User: A tyrosine on a helix of adenosylcobinamide kinase from Sulfoacidibacillus sits against the second helix of a 63-residue minibinder.

The kinase, our target: MHLVIGGARSGKTAYAERVALATAERLQVPVTYIATGIALDAEMEARIARHQEARAREFLLCEFPRHLHENLAALDEREHGVLLIDCLSTYLGTLSYDLGDTSSEAMLFDAGMQLIEEIKRYPFPVVVVTTEVGMGIVPLYESARVYRDALGRVNAHFAEMATDVTWLMSGIALALKRNGDLSPCCEIWPMPR

The starting binder: MTKDYRERKKEQKKALKRIVKQAKKDFKKAYKAAKGKKSKEKLEKEYAAFLLWASIQMDMLNN

Predicted starting complex, target first:
Amino acid sequence: MHLVIGGARSGKTAYAERVALATAERLQVPVTYIATGIALDAEMEARIARHQEARAREFLLCEFPRHLHENLAALDEREHGVLLIDCLSTYLGTLSYDLGDTSSEAMLFDAGMQLIEEIKRYPFPVVVVTTEVGMGIVPLYESARVYRDALGRVNAHFAEMATDVTWLMSGIALALKRNGDLSPCCEIWPMPR
Amino acid sequence: MTKDYRERKKEQKKALKRIVKQAKKDFKKAYKAAKGKKSKEKLEKEYAAFLLWASIQMDMLNN
């Protein structure tokens, strides 16, 4: 797995698209864009489904705003090839909103761990986009703090499992991890457990 | 990402902005009409959760 992490408008999606396309071209397999955003217009969803084209430079499209790990488990990998999941933060955000007052850090964390297990089972490379959330103002409401803290934990576990980690900072791509190894300018700082 | 999906994201941004604008109006009206501190606190909590969700969707639609 290649984890691509950054803030809003960092260029993380564009970077992840290039990685997924280059990887799929090298392996000579399809590439599928997995959108986790909520569709606000069903007519536009139907239009996209009718106009999808199979080209080496174009993504197949799957829309999985909910039940992401179940939908991943059901994919035929020969038809979908390399996956680009855009994005983990949106998926967990929708899950948190759906759960309402019953939402907890533990429930959101467990959903993230279920995704890790399905990604580990998938036989082609997977590129995952996520949002860095630790650099903002402390949220006023508990639901926002729970979401931020859960996503921070999930992102850390994804980065640990990933063979490649790229940080997008203001349009600059920094390789934190490549082929299972930290980049020469990086080190793990031992964290208290 | 396909050309059609990029155009869809632009329309989704417009739709999301309209939904947020309407939700603000609905919240202000409901908040003014609400009786008691507990009812007002419930409305504030629900509105904050909606705004968080909407901000997450907007961030995805921008990149």
């Amino acid at each position: 797995m290649h984890l691509v992490i950054g803030g809003a408008r960092s260029g993380k999606t564009a970077y992840a698209e290039r990685v997924a396309l280059a990887t799929a071209e090298r392996l000579q397999v399809p590439v599928t864009y997995i959108a986790t955003g909520i569709a606000l217009d069903a007519e536009m969803e139907a239009r996209i489904a009718r106009h999808q084209e199979a080209r080496a430079r174009e993504f197949l499209l799957c829309e999985f705003p909910r039940h992401l790990h179940e939908n991943l488990a059901a994919l035929d990998e020969r038809e979908h090839g390399v996956l680009l999941i855009d994005c983990l933060s949106t998926y967990l955000g929708t899950l948190s909103y759906d759960l309402g007052d019953t939402s907890s850090e533990a429930m959101l964390f467990d959903a993230g761990m279920q995704l890790i297990e399905e990604i580990k089972r998938y036989p082609f490379p997977v590129v995952v986009v996520t949002t860095e959330v630790g650099m903002g103002i402390v949220p006023l409401y508990e639901s926002a703090r729970v979401y931020r803290d859960a996503l921070g934990r999930v992102n850390a576990h994804f980065a640990e499992m990933a063979t490649d980690v790229t940080w997008l900072m203001s349009g600059i791509a920094l390789a934190l991890k490549r082929n299972g190894d930290l980049s020469p300018c990086c080190e793990i700082w031992p964290m208290p457990r | 990402m396909t050309k059609d999906y990029r155009e869809r994201k632009k329309e989704q941004k417009k739709a999301l902005k309209r939904i947020v604008k309407q939700a603000k109006k609905d919240f202000k009206k409901a908040y003014k009409a609400a009786k008691g501190k507990k009812s007002k606190e419930k409305l504030e909590k629900e509105y904050a959760a909606f705004l968080l969700w909407a901000s997450i969707q907007m961030d995805m639609l921008n990149n």

What evidence do we have about mutating this binder?

Model: Every structure and binding effect here is computed, not measured. Each variant is compared with the parent, the best design so far.

User: Does glutamine 12 to valine impair binding?

Model: No, predicted binding is left intact. Valine keeps the first helix against target Leu40 and adds Ile38, while binder Arg8 loses its salt bridge to target Glu45. The parent stays.

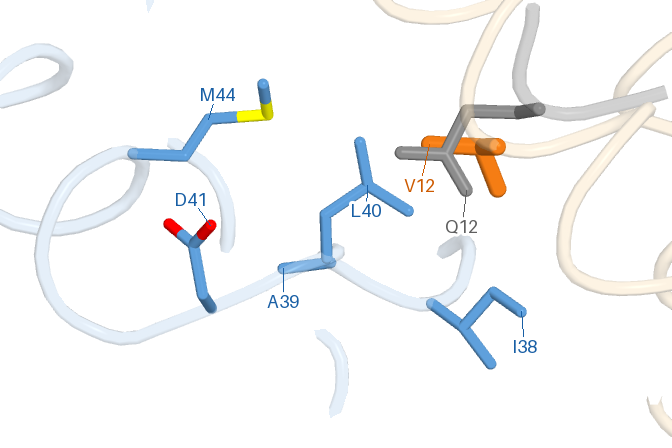
Glutamine 12 to valine near target Ile38 and Leu40, with the old side chain gray, the new orange and target residues blue. Dashes in these pictures mark polar contacts in a single prediction; only those that persist from model to model count as bonds in the text.

User: What do tyrosine 5 to tryptophan and phenylalanine 50 to tryptophan do together?

Model: They weaken predicted binding and are dropped. The original rings rest on target Tyr33 and Tyr97, respectively. Larger ones may not fit, but the variant cannot be placed reliably.

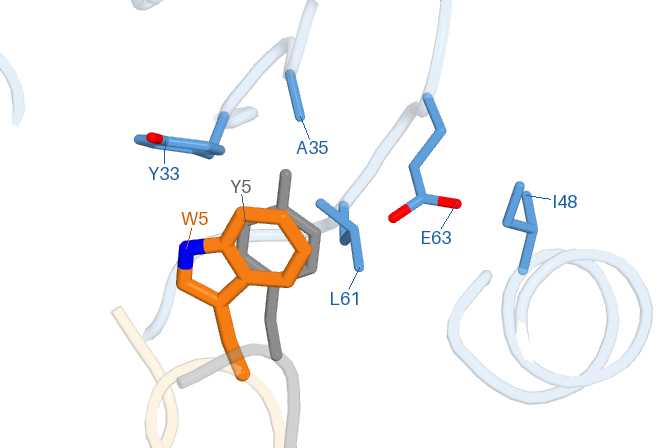
Tyrosine 5 to tryptophan near target Tyr33 and Ala35.

User: Were the binder to carry alanine 48 to isoleucine and asparagine 63 to tyrosine, how would it fare?

Model: Likely worse than the parent, which stays. Ala48 meets target Tyr141, and the terminal Asn63 grazes target Arg9. Both replacements add bulk, but an uncertain pose leaves the cause open.

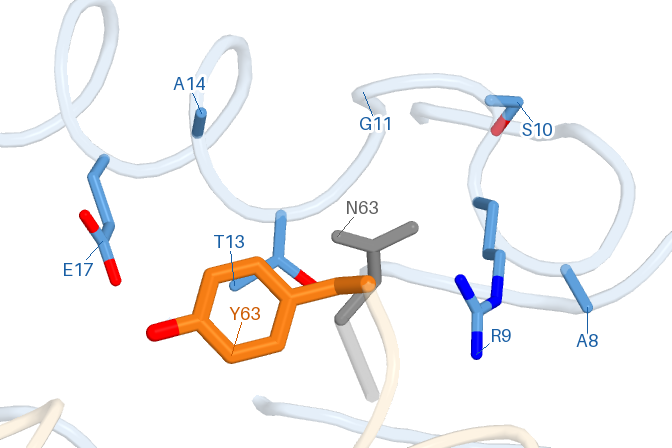
Asparagine 63 to tyrosine near target Arg9 and Thr13.

User: Do lysine 45 to glutamate and tryptophan 53 to phenylalanine impair binding?

Model: No, modelled binding is comparable, and the parent stays. Position 45 loses its salt bridge to target Asp101. Phenylalanine covers target Ile38, Thr94 and Tyr97 as tryptophan does, suggesting a smaller aromatic ring can serve.

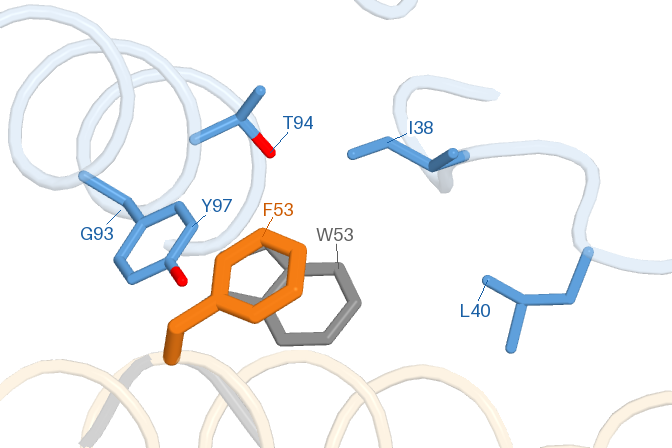
Tryptophan 53 to phenylalanine near target Ile38, Thr94 and Tyr97.

User: What does glutamate 7 to aspartate do?

Model: Nothing notable; predicted binding holds steady. Glutamate has no lasting contact, and the shorter acid only brushes target Ile48. It is not kept.

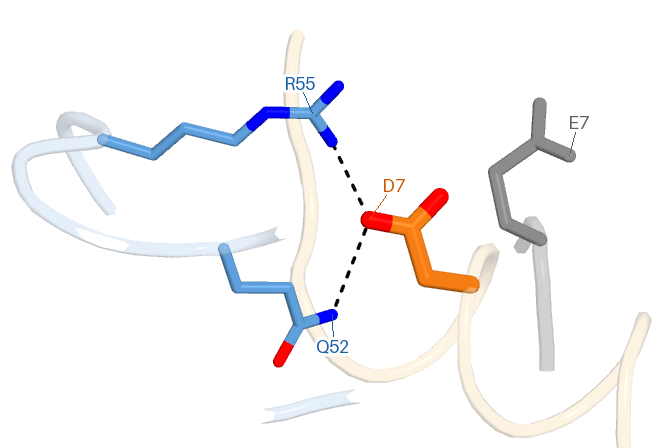
Glutamate 7 to aspartate near target Gln52 and Arg55.

User: How would alanine 49 to glutamate with tryptophan 53 to threonine fare?

Model: Likely worse, so both are dropped. Both original residues lean on target Tyr97. Losing the ring or bringing an acid near target Asp101 could hurt, but no dependable pose emerges.

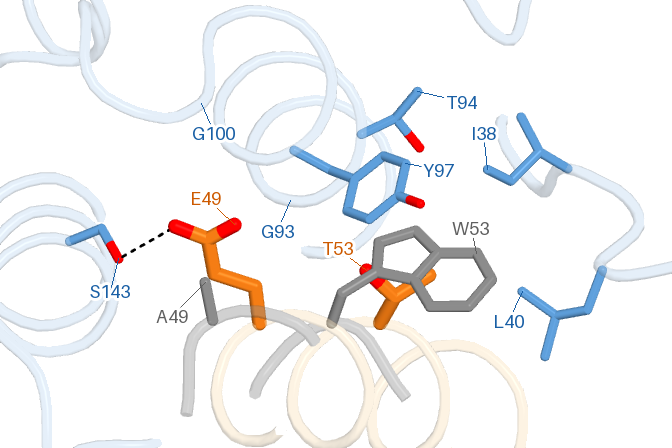
Alanine 49 to glutamate and tryptophan 53 to threonine near target Ile38, Thr94 and Tyr97.

User: Does aspartate 4 to tyrosine impair binding?

Model: No, it greatly improves predicted binding and gives a new parent. Aspartate has no steady partner, whereas tyrosine lies against target Ile48 and Arg57 and hydrogen-bonds to the latter, plausibly anchoring the first helix. The binder shifts: its Tyr5 leaves target Tyr33 and hydrogen-bonds to the backbone of target Phe59.

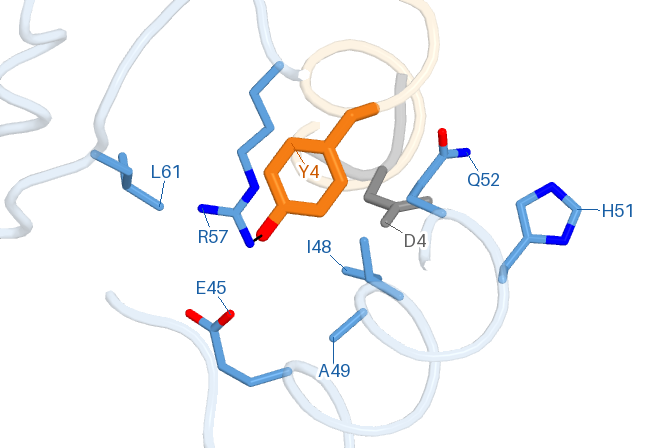
Aspartate 4 to tyrosine near target Glu45, Ile48 and Arg57.

User: What does glutamate 11 to tyrosine do?

Model: Predicted binding barely moves, and the parent stays. Both residues touch target Leu40 and Ile48. Tyrosine trades a salt bridge with target Arg47 for packing on Met44, perhaps an even exchange.

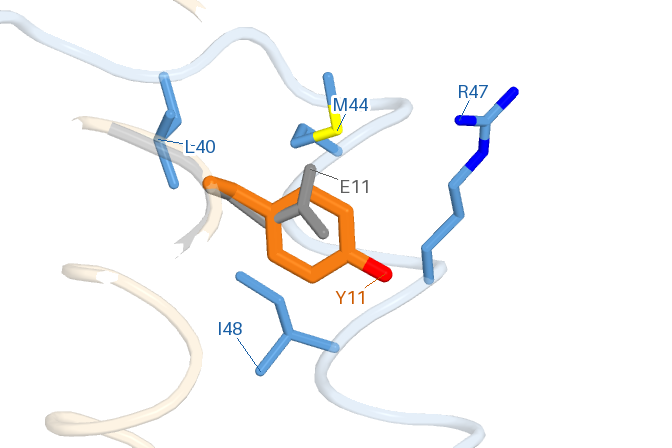
Glutamate 11 to tyrosine near target Leu40, Met44, Arg47 and Ile48.

User: How would threonine 2 to serine with methionine 60 to serine fare?

Model: Likely better, and both are carried forward. Position 2 stays against target Glu58. Met60 presses on target Lys12, Cys87 and Thr90, while serine only skims Asp86, Cys87 and Thr90. The contacts don't explain the gain, and neither mutation can be credited alone.

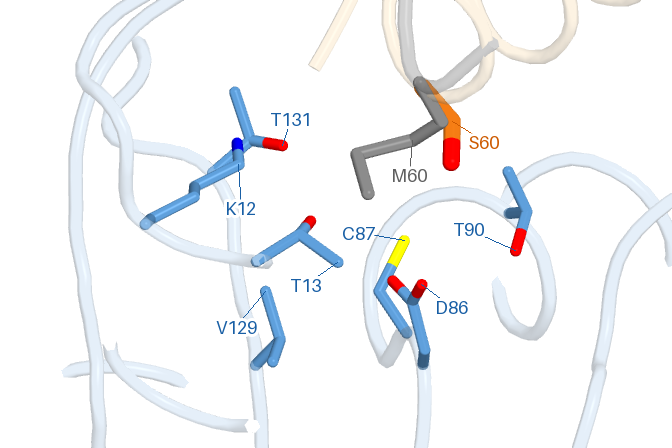
Methionine 60 to serine near target Lys12, Asp86, Cys87 and Thr90.

User: Do lysine 9 to arginine and leucine 16 to alanine impair binding?

Model: Yes, predicted binding is impaired, and both are dropped. Position 9 touches the target only lightly either way, while alanine gives up most of leucine's contact with target Ile38. Lost hydrophobic packing is a possible cause, though not isolated.

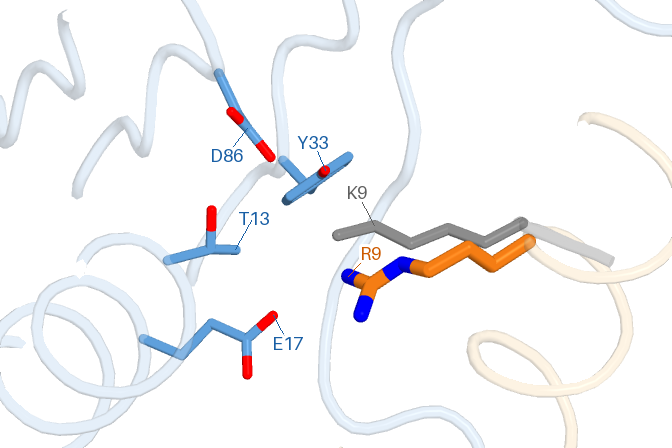
Lysine 9 to arginine near target Thr13, Glu17 and Tyr33.

User: What does glutamate 44 to asparagine do?

Model: Nothing notable is predicted, and the parent stays. Neither side chain on the second helix engages the target steadily.

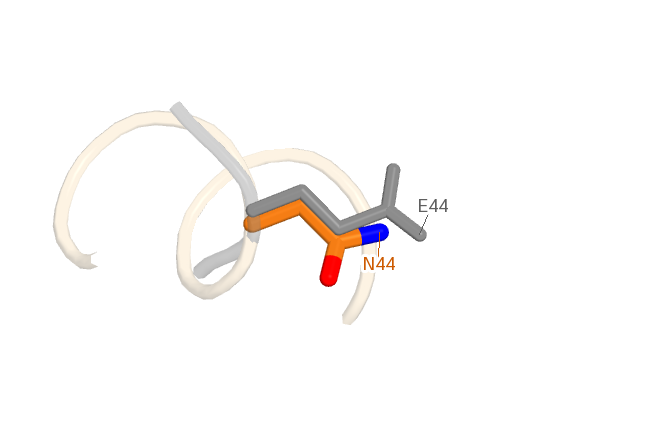
Glutamate 44 to asparagine, with no target residue close enough to draw.

User: How would serine 2 to threonine with tyrosine 4 to glutamate fare?

Model: Likely far worse, so neither is kept. The binder shifts, and position 2 leaves target Glu58. Glutamate pairs with target Arg55, abandoning tyrosine's packing on Ile48, Ala56 and Arg57 and its hydrogen bond, now to Glu45. This fits the earlier value of tyrosine, though two residues change here.

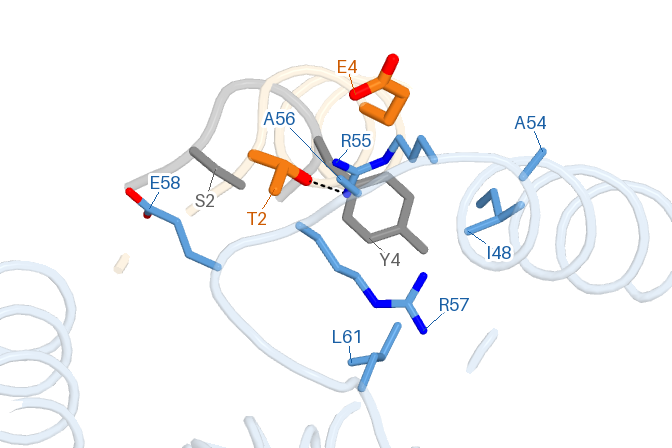
Serine 2 to threonine and tyrosine 4 to glutamate near target Ile48, Arg55, Arg57 and Glu58.

User: Does phenylalanine 50 to lysine impair binding?

Model: No, predicted binding is left intact, and the parent stays. Lysine also rests on target Tyr97, presumably through its long carbon chain.

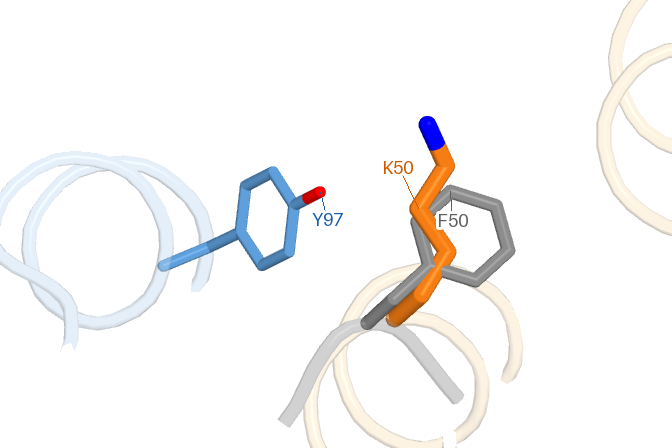
Phenylalanine 50 to lysine beside target Tyr97.

User: What do lysine 45 to leucine and asparagine 62 to histidine do?

Model: They weaken predicted binding and are dropped. Lys45 has no steady partner in this parent, whereas leucine reaches target Tyr141. Histidine meets target Arg9 more fully than asparagine. These added contacts don't explain the loss.

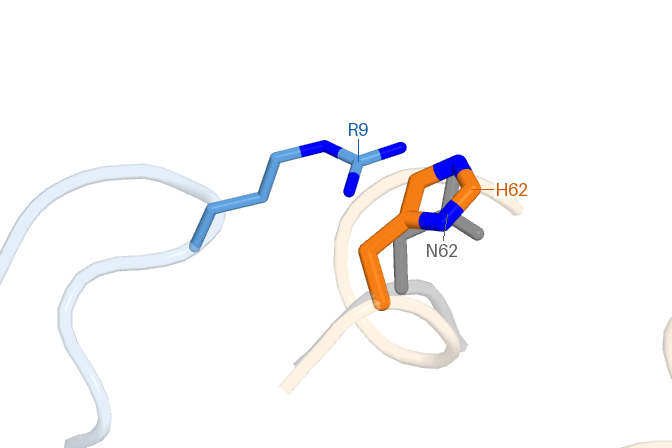
Asparagine 62 to histidine beside target Arg9.

User: How would alanine 49 to arginine fare?

Model: Likely better, making it the new parent. Alanine touches only target Tyr97. Arginine keeps that contact, extends to Gly100 and Ser143, and forms a salt bridge with Asp101, so both length and charge seem useful.

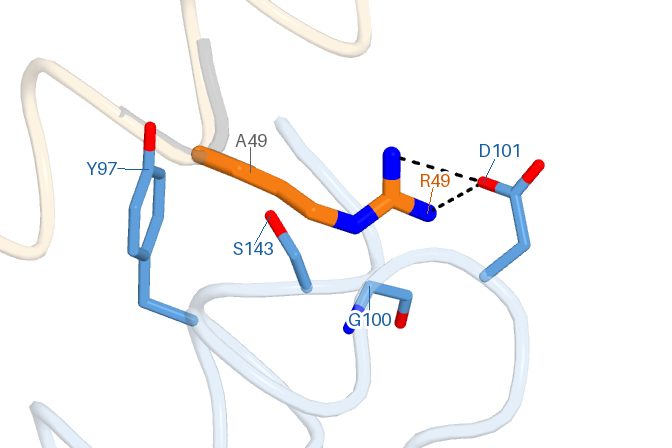
Alanine 49 to arginine near target Tyr97, Gly100, Asp101 and Ser143.

User: On this parent, does phenylalanine 50 to lysine impair binding?

Model: No, computed binding is again similar. Either side chain lies on target Tyr97, so the ring appears optional. Phenylalanine stays.

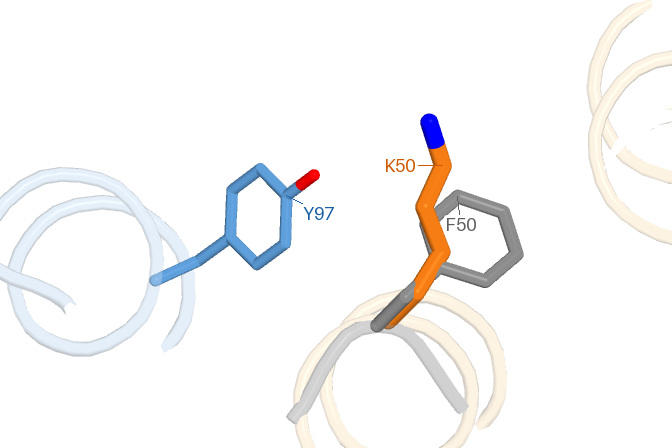
Phenylalanine 50 to lysine next to target Tyr97.

User: What does arginine 49 to tyrosine do?

Model: It weakens predicted binding, so arginine stays. Tyrosine reaches the same target residues, but a hydrogen bond replaces the salt bridge to Asp101. Positive charge here probably matters, even though binder Lys45 picks up that acid.

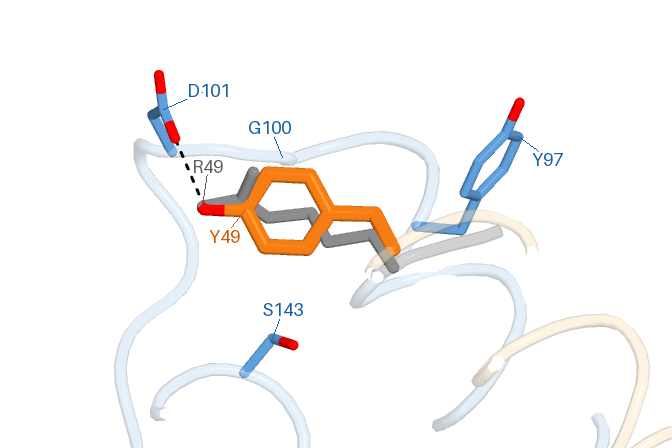
Arginine 49 to tyrosine near target Tyr97, Gly100, Asp101 and Ser143.

User: How would tryptophan 53 to isoleucine fare?

Model: Likely far worse, and it is dropped. Tryptophan spans target Ile38, Thr94 and Tyr97 and hydrogen-bonds to Thr94. Isoleucine reaches only Gly93 and Tyr97. Since the phenylalanine variant holds up, a broad ring probably matters more than the hydrogen bond.

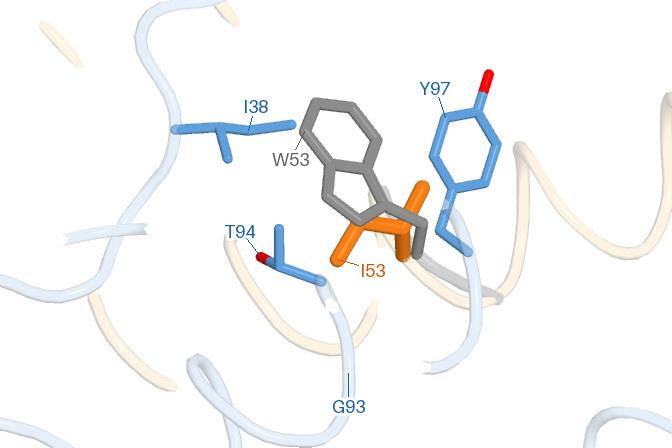
Tryptophan 53 to isoleucine near target Ile38, Gly93, Thr94 and Tyr97.

User: Which design comes out best?

Model: The one combining Ser2, Tyr4, Arg49 and Ser60. It is predicted to bind far better than the start, with a confidently modelled interface.

Its sequence: MSKYYRERKKEQKKALKRIVKQAKKDFKKAYKAAKGKKSKEKLEKEYARFLLWASIQMDSLNN

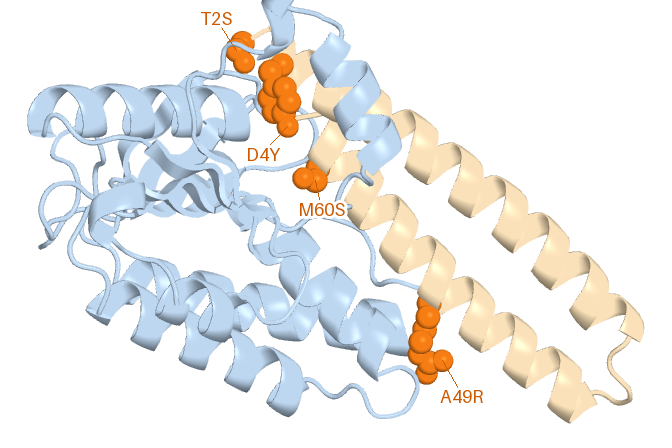
The final complex, with the target pale blue, the binder pale orange and side chains that differ from the start as orange spheres.

User: What does this target want from a binder?

Model: The predictions favor tyrosine at binder position 4, against target Ile48 and Arg57; an aromatic ring at 53, across target Ile38, Thr94 and Tyr97; and arginine at 49, reaching target Asp101. Binder Arg8 adds a salt bridge to target Glu63, while binder Leu16 and Gln57 meet target Ile38. Serines at 2 and 60 are favored as a pair, and positions 7, 11, 12, 44 and 50 tolerate the replacements tried.

The predictions argue against an acid at 4, tyrosine at 49 and smaller, branched side chains at 53. Added bulk at 5 with 50, or at 48 with 63, is also disfavored, as are the paired mutations at 9 and 16 and at 45 and 62.